The target is the ArpU family phage packaging/lysis transcriptional regulator from Facklamia hominis.

Target sequence: MVFEDKELNYKKTKRNVERAINQYYKSLTRIATSHQPKITQSFSLSMSAPTGAFYSKTENAALSLMDSDDLAYVQKIANVVNSLNDEYREVIIESYFKKIPNDLLADKIGVSVSTLLIKKRECLELFAYGLDIDEYE

Starting nanobody, numbered sequentially along the chain: QVQLVESGGGLVQPGGSLRLSCVDSRSINIYYNMNWYRQAPGKERELVAALTLRGGTNYADSVKGRFTISRDNAKNTVYLQMRDLKPEDTAVYYCNLKGFFRSSDDPWGQGTQVTVSS

The predicted pose of the binder on its target:
Amino acid sequence: MVFEDKELNYKKTKRNVERAINQYYKSLTRIATSHQPKITQSFSLSMSAPTGAFYSKTENAALSLMDSDDLAYVQKIANVVNSLNDEYREVIIESYFKKIPNDLLADKIGVSVSTLLIKKRECLELFAYGLDIDEYE
Amino acid sequence: QVQLVESGGGLVQPGGSLRLSCVDSRSINIYYNMNWYRQAPGKERELVAALTLRGGTNYADSVKGRFTISRDNAKNTVYLQMRDLKPEDTAVYYCNLKGFFRSSDDPWGQGTQVTVSS
Repeated sequence: MVFEDKELNYKKTKRNVERAINQYYKSLTRIATSHQPKITQSFSLSMSAPTGAFYSKTENAALSLMDSDDLAYVQKIANVVNSLNDEYREVIIESYFKKIPNDLLADKIGVSVSTLLIKKRECLELFAYGLDIDEYE
Repeated sequence: QVQLVESGGGLVQPGGSLRLSCVDSRSINIYYNMNWYRQAPGKERELVAALTLRGGTNYADSVKGRFTISRDNAKNTVYLQMRDLKPEDTAVYYCNLKGFFRSSDDPWGQGTQVTVSS
């Protein structure tokens, strides 16, 4: 797939990705702290333990009814992450969101550290493209 | 890499109370929905209580009015207060984090046994 006919500005693109991830956590924090302590209304989580990592279509619709700018942003980030293939999704989550050290992550997925670094750059570029925050020389 | 540690289970008589605790060693729980599940021998694991990022709570019908989920952010701990316990509440109880990402690596604890017997 051809994204751009110029060379990627890796430094600026990585900075944009880091800012997007920082904003993602800021948005989550605002969501978590904006609720009254006595609010008991919620959406139901009825998921099998082996299969559930995110909300169903019905749960997402209920979440959208409670919409805010922060929640829309969180969902935008999540949509791009969830669109990646299994390998790149694991790499982007574990390395850029959770910041798991390279040696531990390389061991987990069964590759060398040098191979992991290549995968990290590839998934960073795809993630940046999906968010329209990739920059070129 | 996230470690969830449940505690507070034990043997209790019917009508008794227990408070389960779940400690998040990495302090990431503020970015997730927190859940309690239980699994009785020979049965499927079932969701018992949920505490959402927005502070909402939800309970299985079988425990409504008897169980209360809560969080202490200063201690990175989620609680399940169980009152008026019944023999059918006997199970291993697990805490779990669920986020917005599709991931096969959602953190689970090892579980804590609750036995309700006269």

All structures and binding effects described here are computed predictions rather than laboratory measurements.

## T57L

What does T57L do to the predicted strength of the complex? Nothing notable. Binder position 57 lies in CDR2, and neither threonine nor leucine makes a lasting contact there. The binder shifts, but the larger hydrophobic side chain seems to find nothing to bury itself against. The starting design stays.

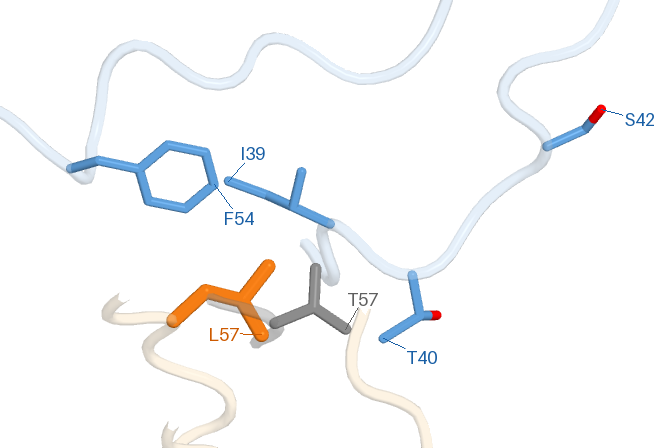
T57L near target I39, T40 and F54, with the old side chain gray, the new one orange and target residues blue. In every panel, a dashed line is a polar contact in that particular model; only those that persist from model to model count as bonds in the text.

## R54A

How would R54A change the binder's engagement with the target? It strengthens predicted engagement. In CDR2, R54 hydrogen-bonds to target H35 and rests against it, whereas alanine meets target M66. As the binder resettles, its L53 gains contact with target I31, and its F101 with target I77. Removing a long, charged side chain may allow hydrophobic packing worth more than the lost hydrogen bond. R54A is carried forward.

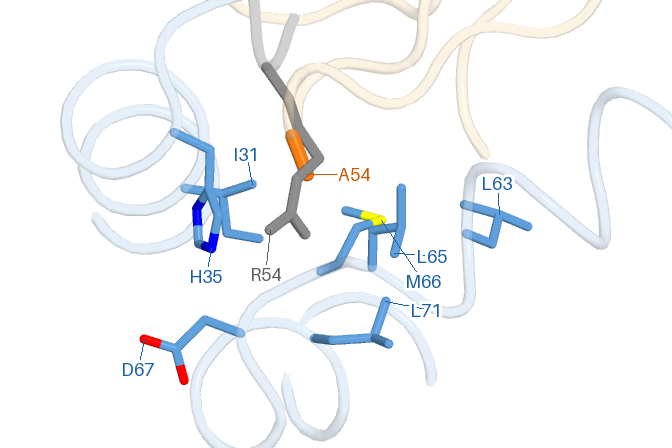
R54A with target residues including I31, H35 and M66.

## T57A

If T57A were the only difference from the best design so far, would binding remain the same? Yes, it is predicted to stay about the same. Threonine only grazes target I39 and T40, and alanine grazes T40. Elsewhere, binder R102 gains contact with target F54 but loses a hydrogen bond to target N82 and a salt bridge with target D86. With both leucine and alanine tolerated, position 57 appears to contribute little. T57 stays.

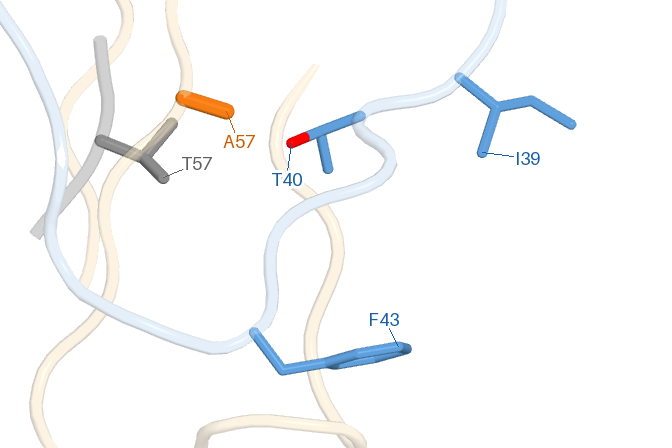
T57A beside target I39, T40 and F43.

## N29L

Can N29L be regarded as beneficial for engagement of the target? Yes, a benefit is predicted. Neither side chain at this CDR1 position holds a steady contact, so local contacts do not explain it. The binder shifts, its R71 gaining a hydrogen bond to the backbone of target A32 while its R102 loses the salt bridge with target D86. The effect may be indirect, perhaps through loop shape. N29L is kept.

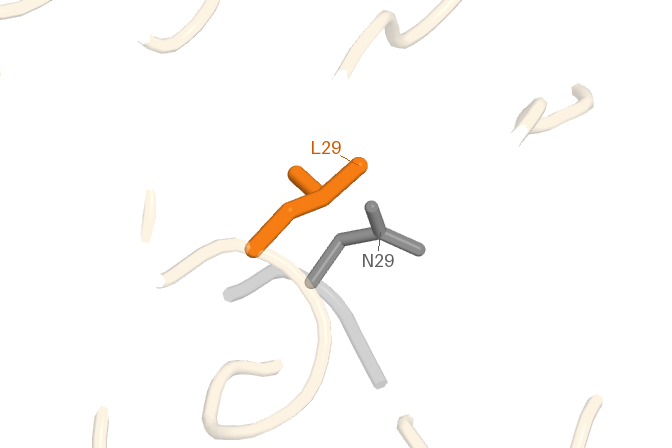
N29L, with no target residue close enough to be drawn.

## R102K

Does R102K render the binder less effective at binding the target? No, it is predicted to be about equally effective. In CDR3, R102 lies against target N82 and R89 and hydrogen-bonds to both through its own backbone. Lysine preserves all of this. It loses arginine's side-chain hydrogen bond to the N82 backbone, but also the close approach of like charges at R89, and these changes may cancel. R102 stays.

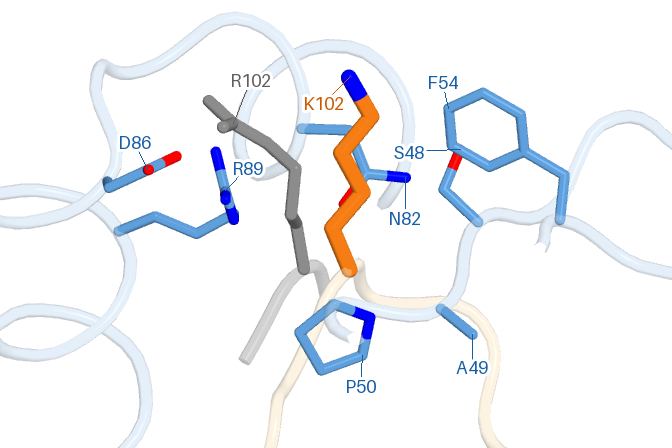
R102K with target residues including N82, D86 and R89.

## Y31N/L53I/R102S

Should you worry that Y31N/L53I/R102S might wreck binding? Yes, binding is predicted to worsen greatly. In CDR1, N31 still meets target Y25 and L28, but replaces an aromatic ring with a small polar group. Binder I53 keeps target I31 and loses leucine's contacts with L28 and A32. Binder S102 retains the backbone hydrogen bonds and makes its own to target N82. Poorer hydrophobic cover around target L28 is a plausible cause, though no substitution can be singled out. None is kept.

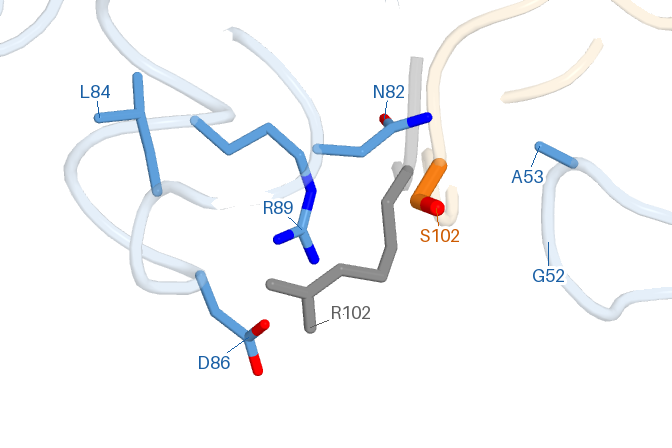
R102S with target residues including N82, D86 and R89.

## F101Y

What does F101Y do to the strength of the modelled complex? It weakens it sharply. In CDR3, F101 sits among target Y24, A78, V81, I93 and F97, a largely hydrophobic pocket. The tyrosine variant cannot be placed reliably on the target, so its contacts are unknown. The pocket probably offers the added hydroxyl too little room or no hydrogen-bond partner. F101 stays.

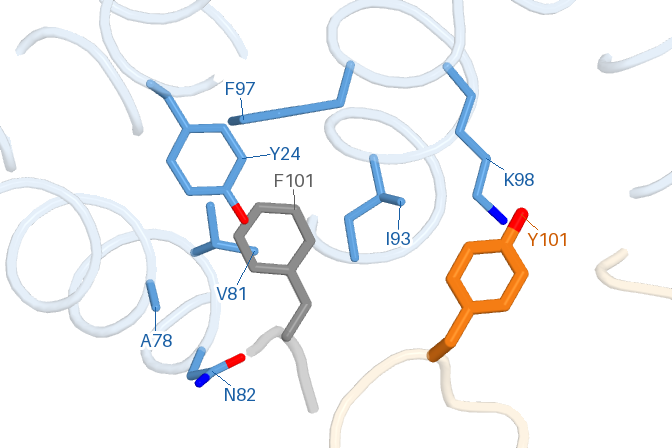
F101Y laid onto the earlier design's pose, among target Y24, A78, V81, I93 and F97.

## R26K/L53V/G56S

How would R26K/L53V/G56S change the binder's engagement with the target? It is predicted to strengthen it. Binder positions 26 in CDR1 and 56 in CDR2 make no lasting contact before or after. The shorter V53 keeps target I31 and A32 but gives up L28, and binder I30 now reaches target A32. That repacking may help, although the individual effects cannot be separated. All three substitutions are carried forward.

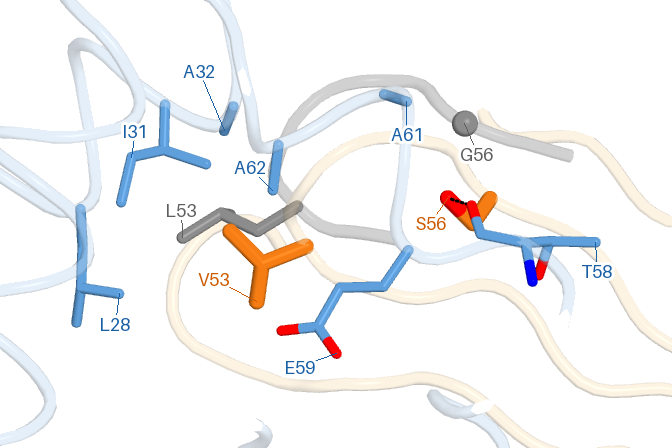
L53V and G56S with target residues including L28, I31 and A32.

## V53L/F100W/R102V

If V53L/F100W/R102V were all that differed from the best design so far, would binding remain the same? No, it is predicted to decrease. Binder L53 regains target L28. In CDR3, W100 adds target L71 to phenylalanine's contacts with L28 and V74, while V102 keeps the backbone hydrogen bonds to target N82 and R89. The backbone of binder A54 also gains a hydrogen bond to target H35. These added contacts do not explain the decline, and the variant is dropped.

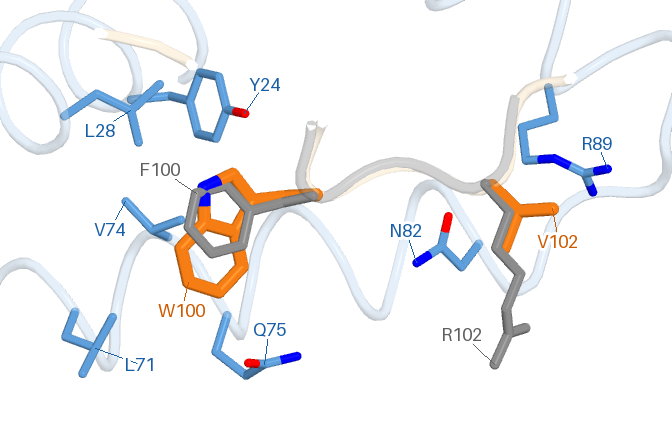
F100W and R102V with target residues including L28, L71, V74, N82 and R89.

## V53L/G55Y/R102V

Can V53L/G55Y/R102V be regarded as beneficial for engagement? No, it is predicted to be detrimental. Binder L53 again reaches target L28, and Y55 in CDR2 leans on target H35, where glycine had no steady partner. Binder N73 gains a hydrogen bond to the backbone of target A32, and V102 preserves arginine's backbone bonds. Again the contacts reveal no clear cause. Valine's branching might strain CDR3, but R102V is not isolated here. Nothing is kept.

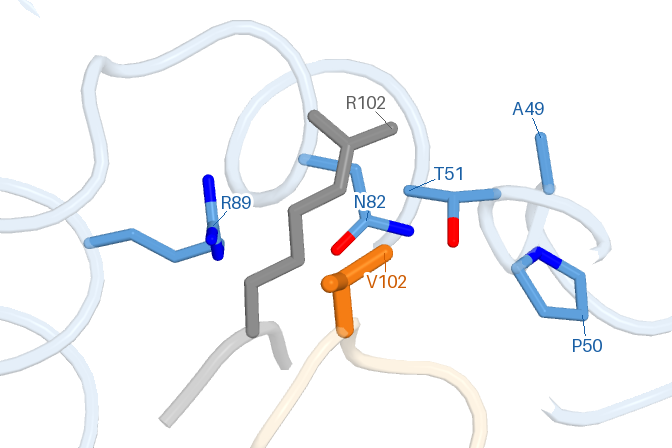
R102V with target residues including P50, N82 and R89.

## F100W

Does F100W alone render the binder less effective? Yes, predicted binding is weaker. Tryptophan keeps phenylalanine's contacts with target L28 and V74 and its backbone hydrogen bond to target N82, while also reaching target M47 and L71. The binder shifts, suggesting that the larger ring touches more surface at the expense of overall fit. This may also account for some of the loss with V53L/F100W/R102V. F100 stays.

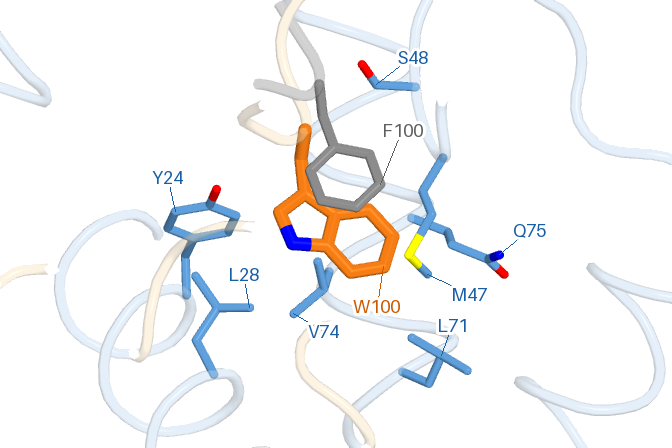
F100W with target residues including L28, M47, L71 and V74.

## I30G

Is there reason to fear that I30G might wreck binding? Yes, a large loss is predicted. In CDR1, I30 rests against target T29 and A32, whereas glycine only brushes target L28 and A32. Binder V53 also loses target A32 as the pose changes. Glycine removes a hydrophobic side chain and makes the backbone more flexible, and either could loosen the hold on this helix. I30 stays.

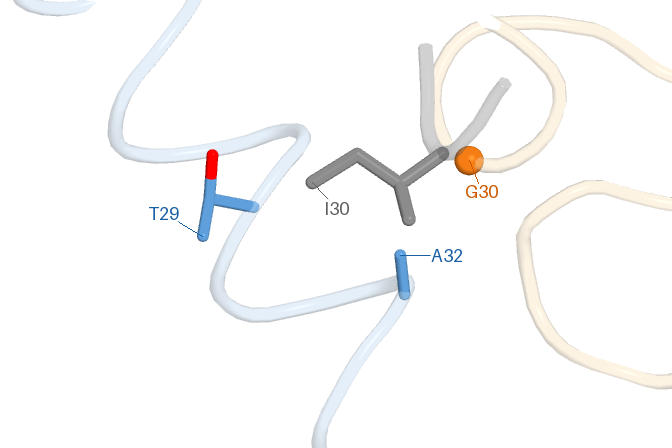
I30G beside target T29 and A32.

## I30G/Y32E/R102V

What does I30G/Y32E/R102V do to the predicted strength of the complex? It weakens it. Binder G30 loses isoleucine's packing, Y31 leaves target Y25 and L28, and V53 leaves target A32. In CDR1, Y32 only skims target K98, but E32 hydrogen-bonds to target Q75. Binder N73 gains a bond to the backbone of target A32, and V102 keeps its position's backbone bonds. The loss is milder than with I30G alone, so the new polar contacts may partly compensate. The variant is dropped.

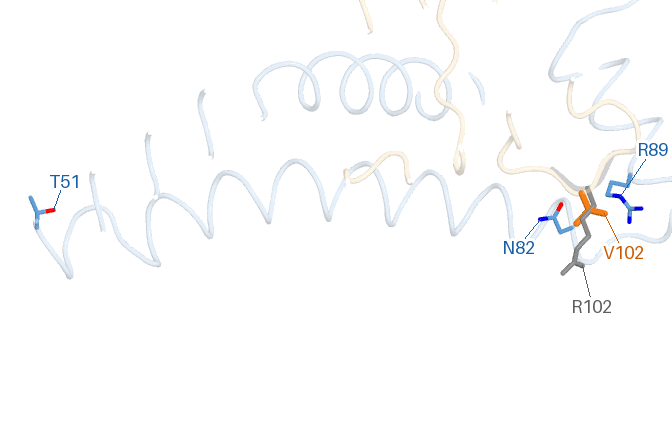
R102V beside target T51, N82 and R89.

## F101Y in a different background

How would F101Y change engagement now that R26K/L53V/G56S is in place? It greatly weakens predicted engagement. Binder F101 occupies the same pocket, here also touching target I77, and tyrosine again leaves no trustworthy placement of the binder. The same result in two backgrounds supports the inference that this pocket disfavors the hydroxyl. F101 is retained.

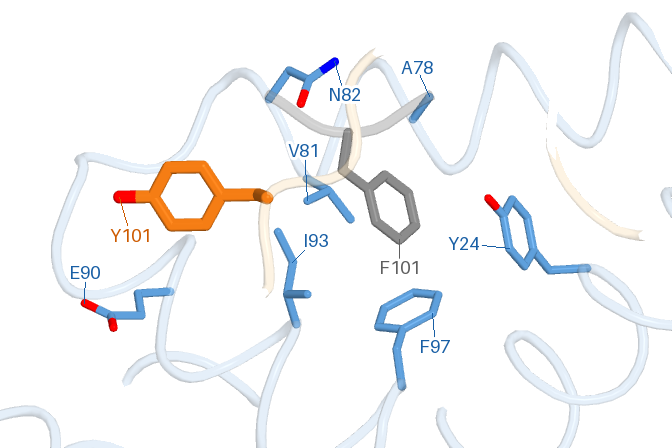
F101Y laid onto the earlier design's pose, with target residues including Y24, V81, I93 and F97.

## Y31F/V53D/T57S

If only Y31F/V53D/T57S separated a variant from the best design so far, would binding remain the same? No, it is predicted to fall steeply. Beforehand, binder Y31 contacts target Y25 and L28, V53 contacts target I31 and A32, and T57 has no steady partner. Afterwards, the pose is too uncertain to assign contacts. A charged aspartate facing a hydrophobic patch is a likely cause, though the other substitutions may contribute. None is kept.

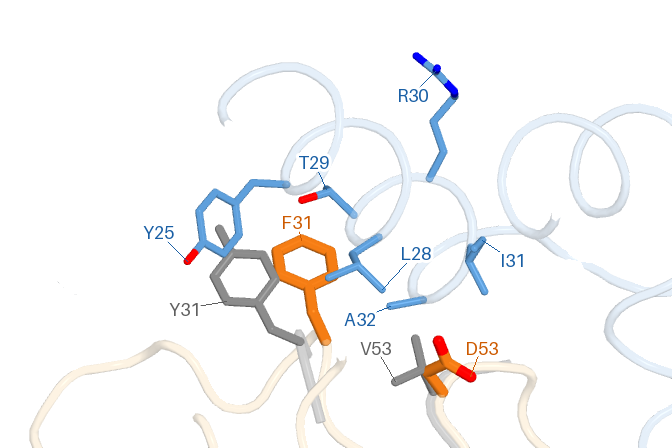
Y31F and V53D laid onto the earlier design's pose, near target Y25, L28, I31 and A32.

## Y32E/V53L/G55Y

Can Y32E/V53L/G55Y be regarded as beneficial for engagement of the target? Yes, predicted binding improves. Binder L53 adds target L28 to I31 and A32, while Y55, unlike glycine, lies against target H35 and Q36 and hydrogen-bonds to the backbone of target A32. Binder position 32 trades a faint contact with target K98 for one with Q75. The CDR2 gains may outweigh losses in CDR1, where I30 leaves target T29 and A32, and Y31 leaves target Y25.

V53L/G55Y fares worse when joined by R102V instead, suggesting that keeping R102, adding E32, or both makes the difference. All three substitutions are kept.

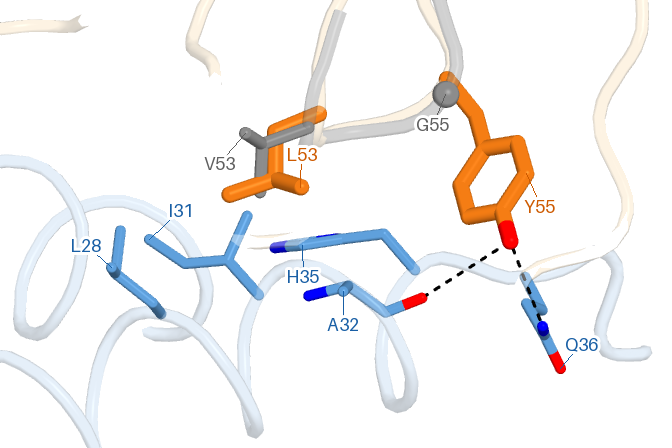
V53L and G55Y beside target L28, I31, A32, H35 and Q36.

## What the target wants

The best design overall carries R26K/N29L/Y32E/R54A/G55Y/G56S, with position 53 back at leucine. It is predicted to bind far better than the start, through a confidently modelled interface.

Final sequence: QVQLVESGGGLVQPGGSLRLSCVDSKSILIYENMNWYRQAPGKERELVAALTLAYSTNYADSVKGRFTISRDNAKNTVYLQMRDLKPEDTAVYYCNLKGFFRSSDDPWGQGTQVTVSS

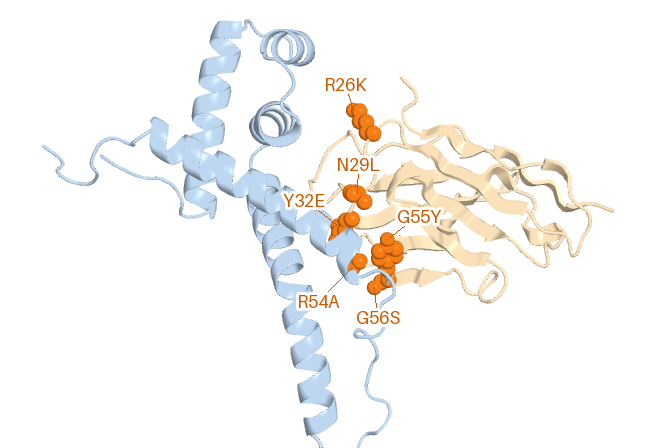
The whole final complex, with the target pale blue, the binder pale orange and side chains that differ from the start as orange spheres.

The predictions favor two phenylalanines in CDR3. Binder F101 fills the pocket of target Y24, I77, A78, V81, I93 and F97, while F100 covers target L28 and V74. The binder's backbone hydrogen-bonds to target N82 from position 100, and to N82 and R89 from position 102. Arginine or lysine suits 102, while serine and valine appear only in losing combinations.

Along target L28 to Q36, the predictions favor hydrophobic cover from the other loops. In the final design, binder L29 meets target A32, I30 meets target L28, and L53 spans target L28, I31 and A32. Valine can also serve at 53, alanine is preferred to arginine at 54, and tyrosine at 55 reaches target H35 and Q36 in a favorable combination. Binder position 57 tolerates change.

The predictions argue against tyrosine at binder position 101, tryptophan at 100, glycine at 30 and, less certainly, a charge at 53. They favor well-fitted nonpolar side chains, since extra contacts alone do not ensure better predicted binding.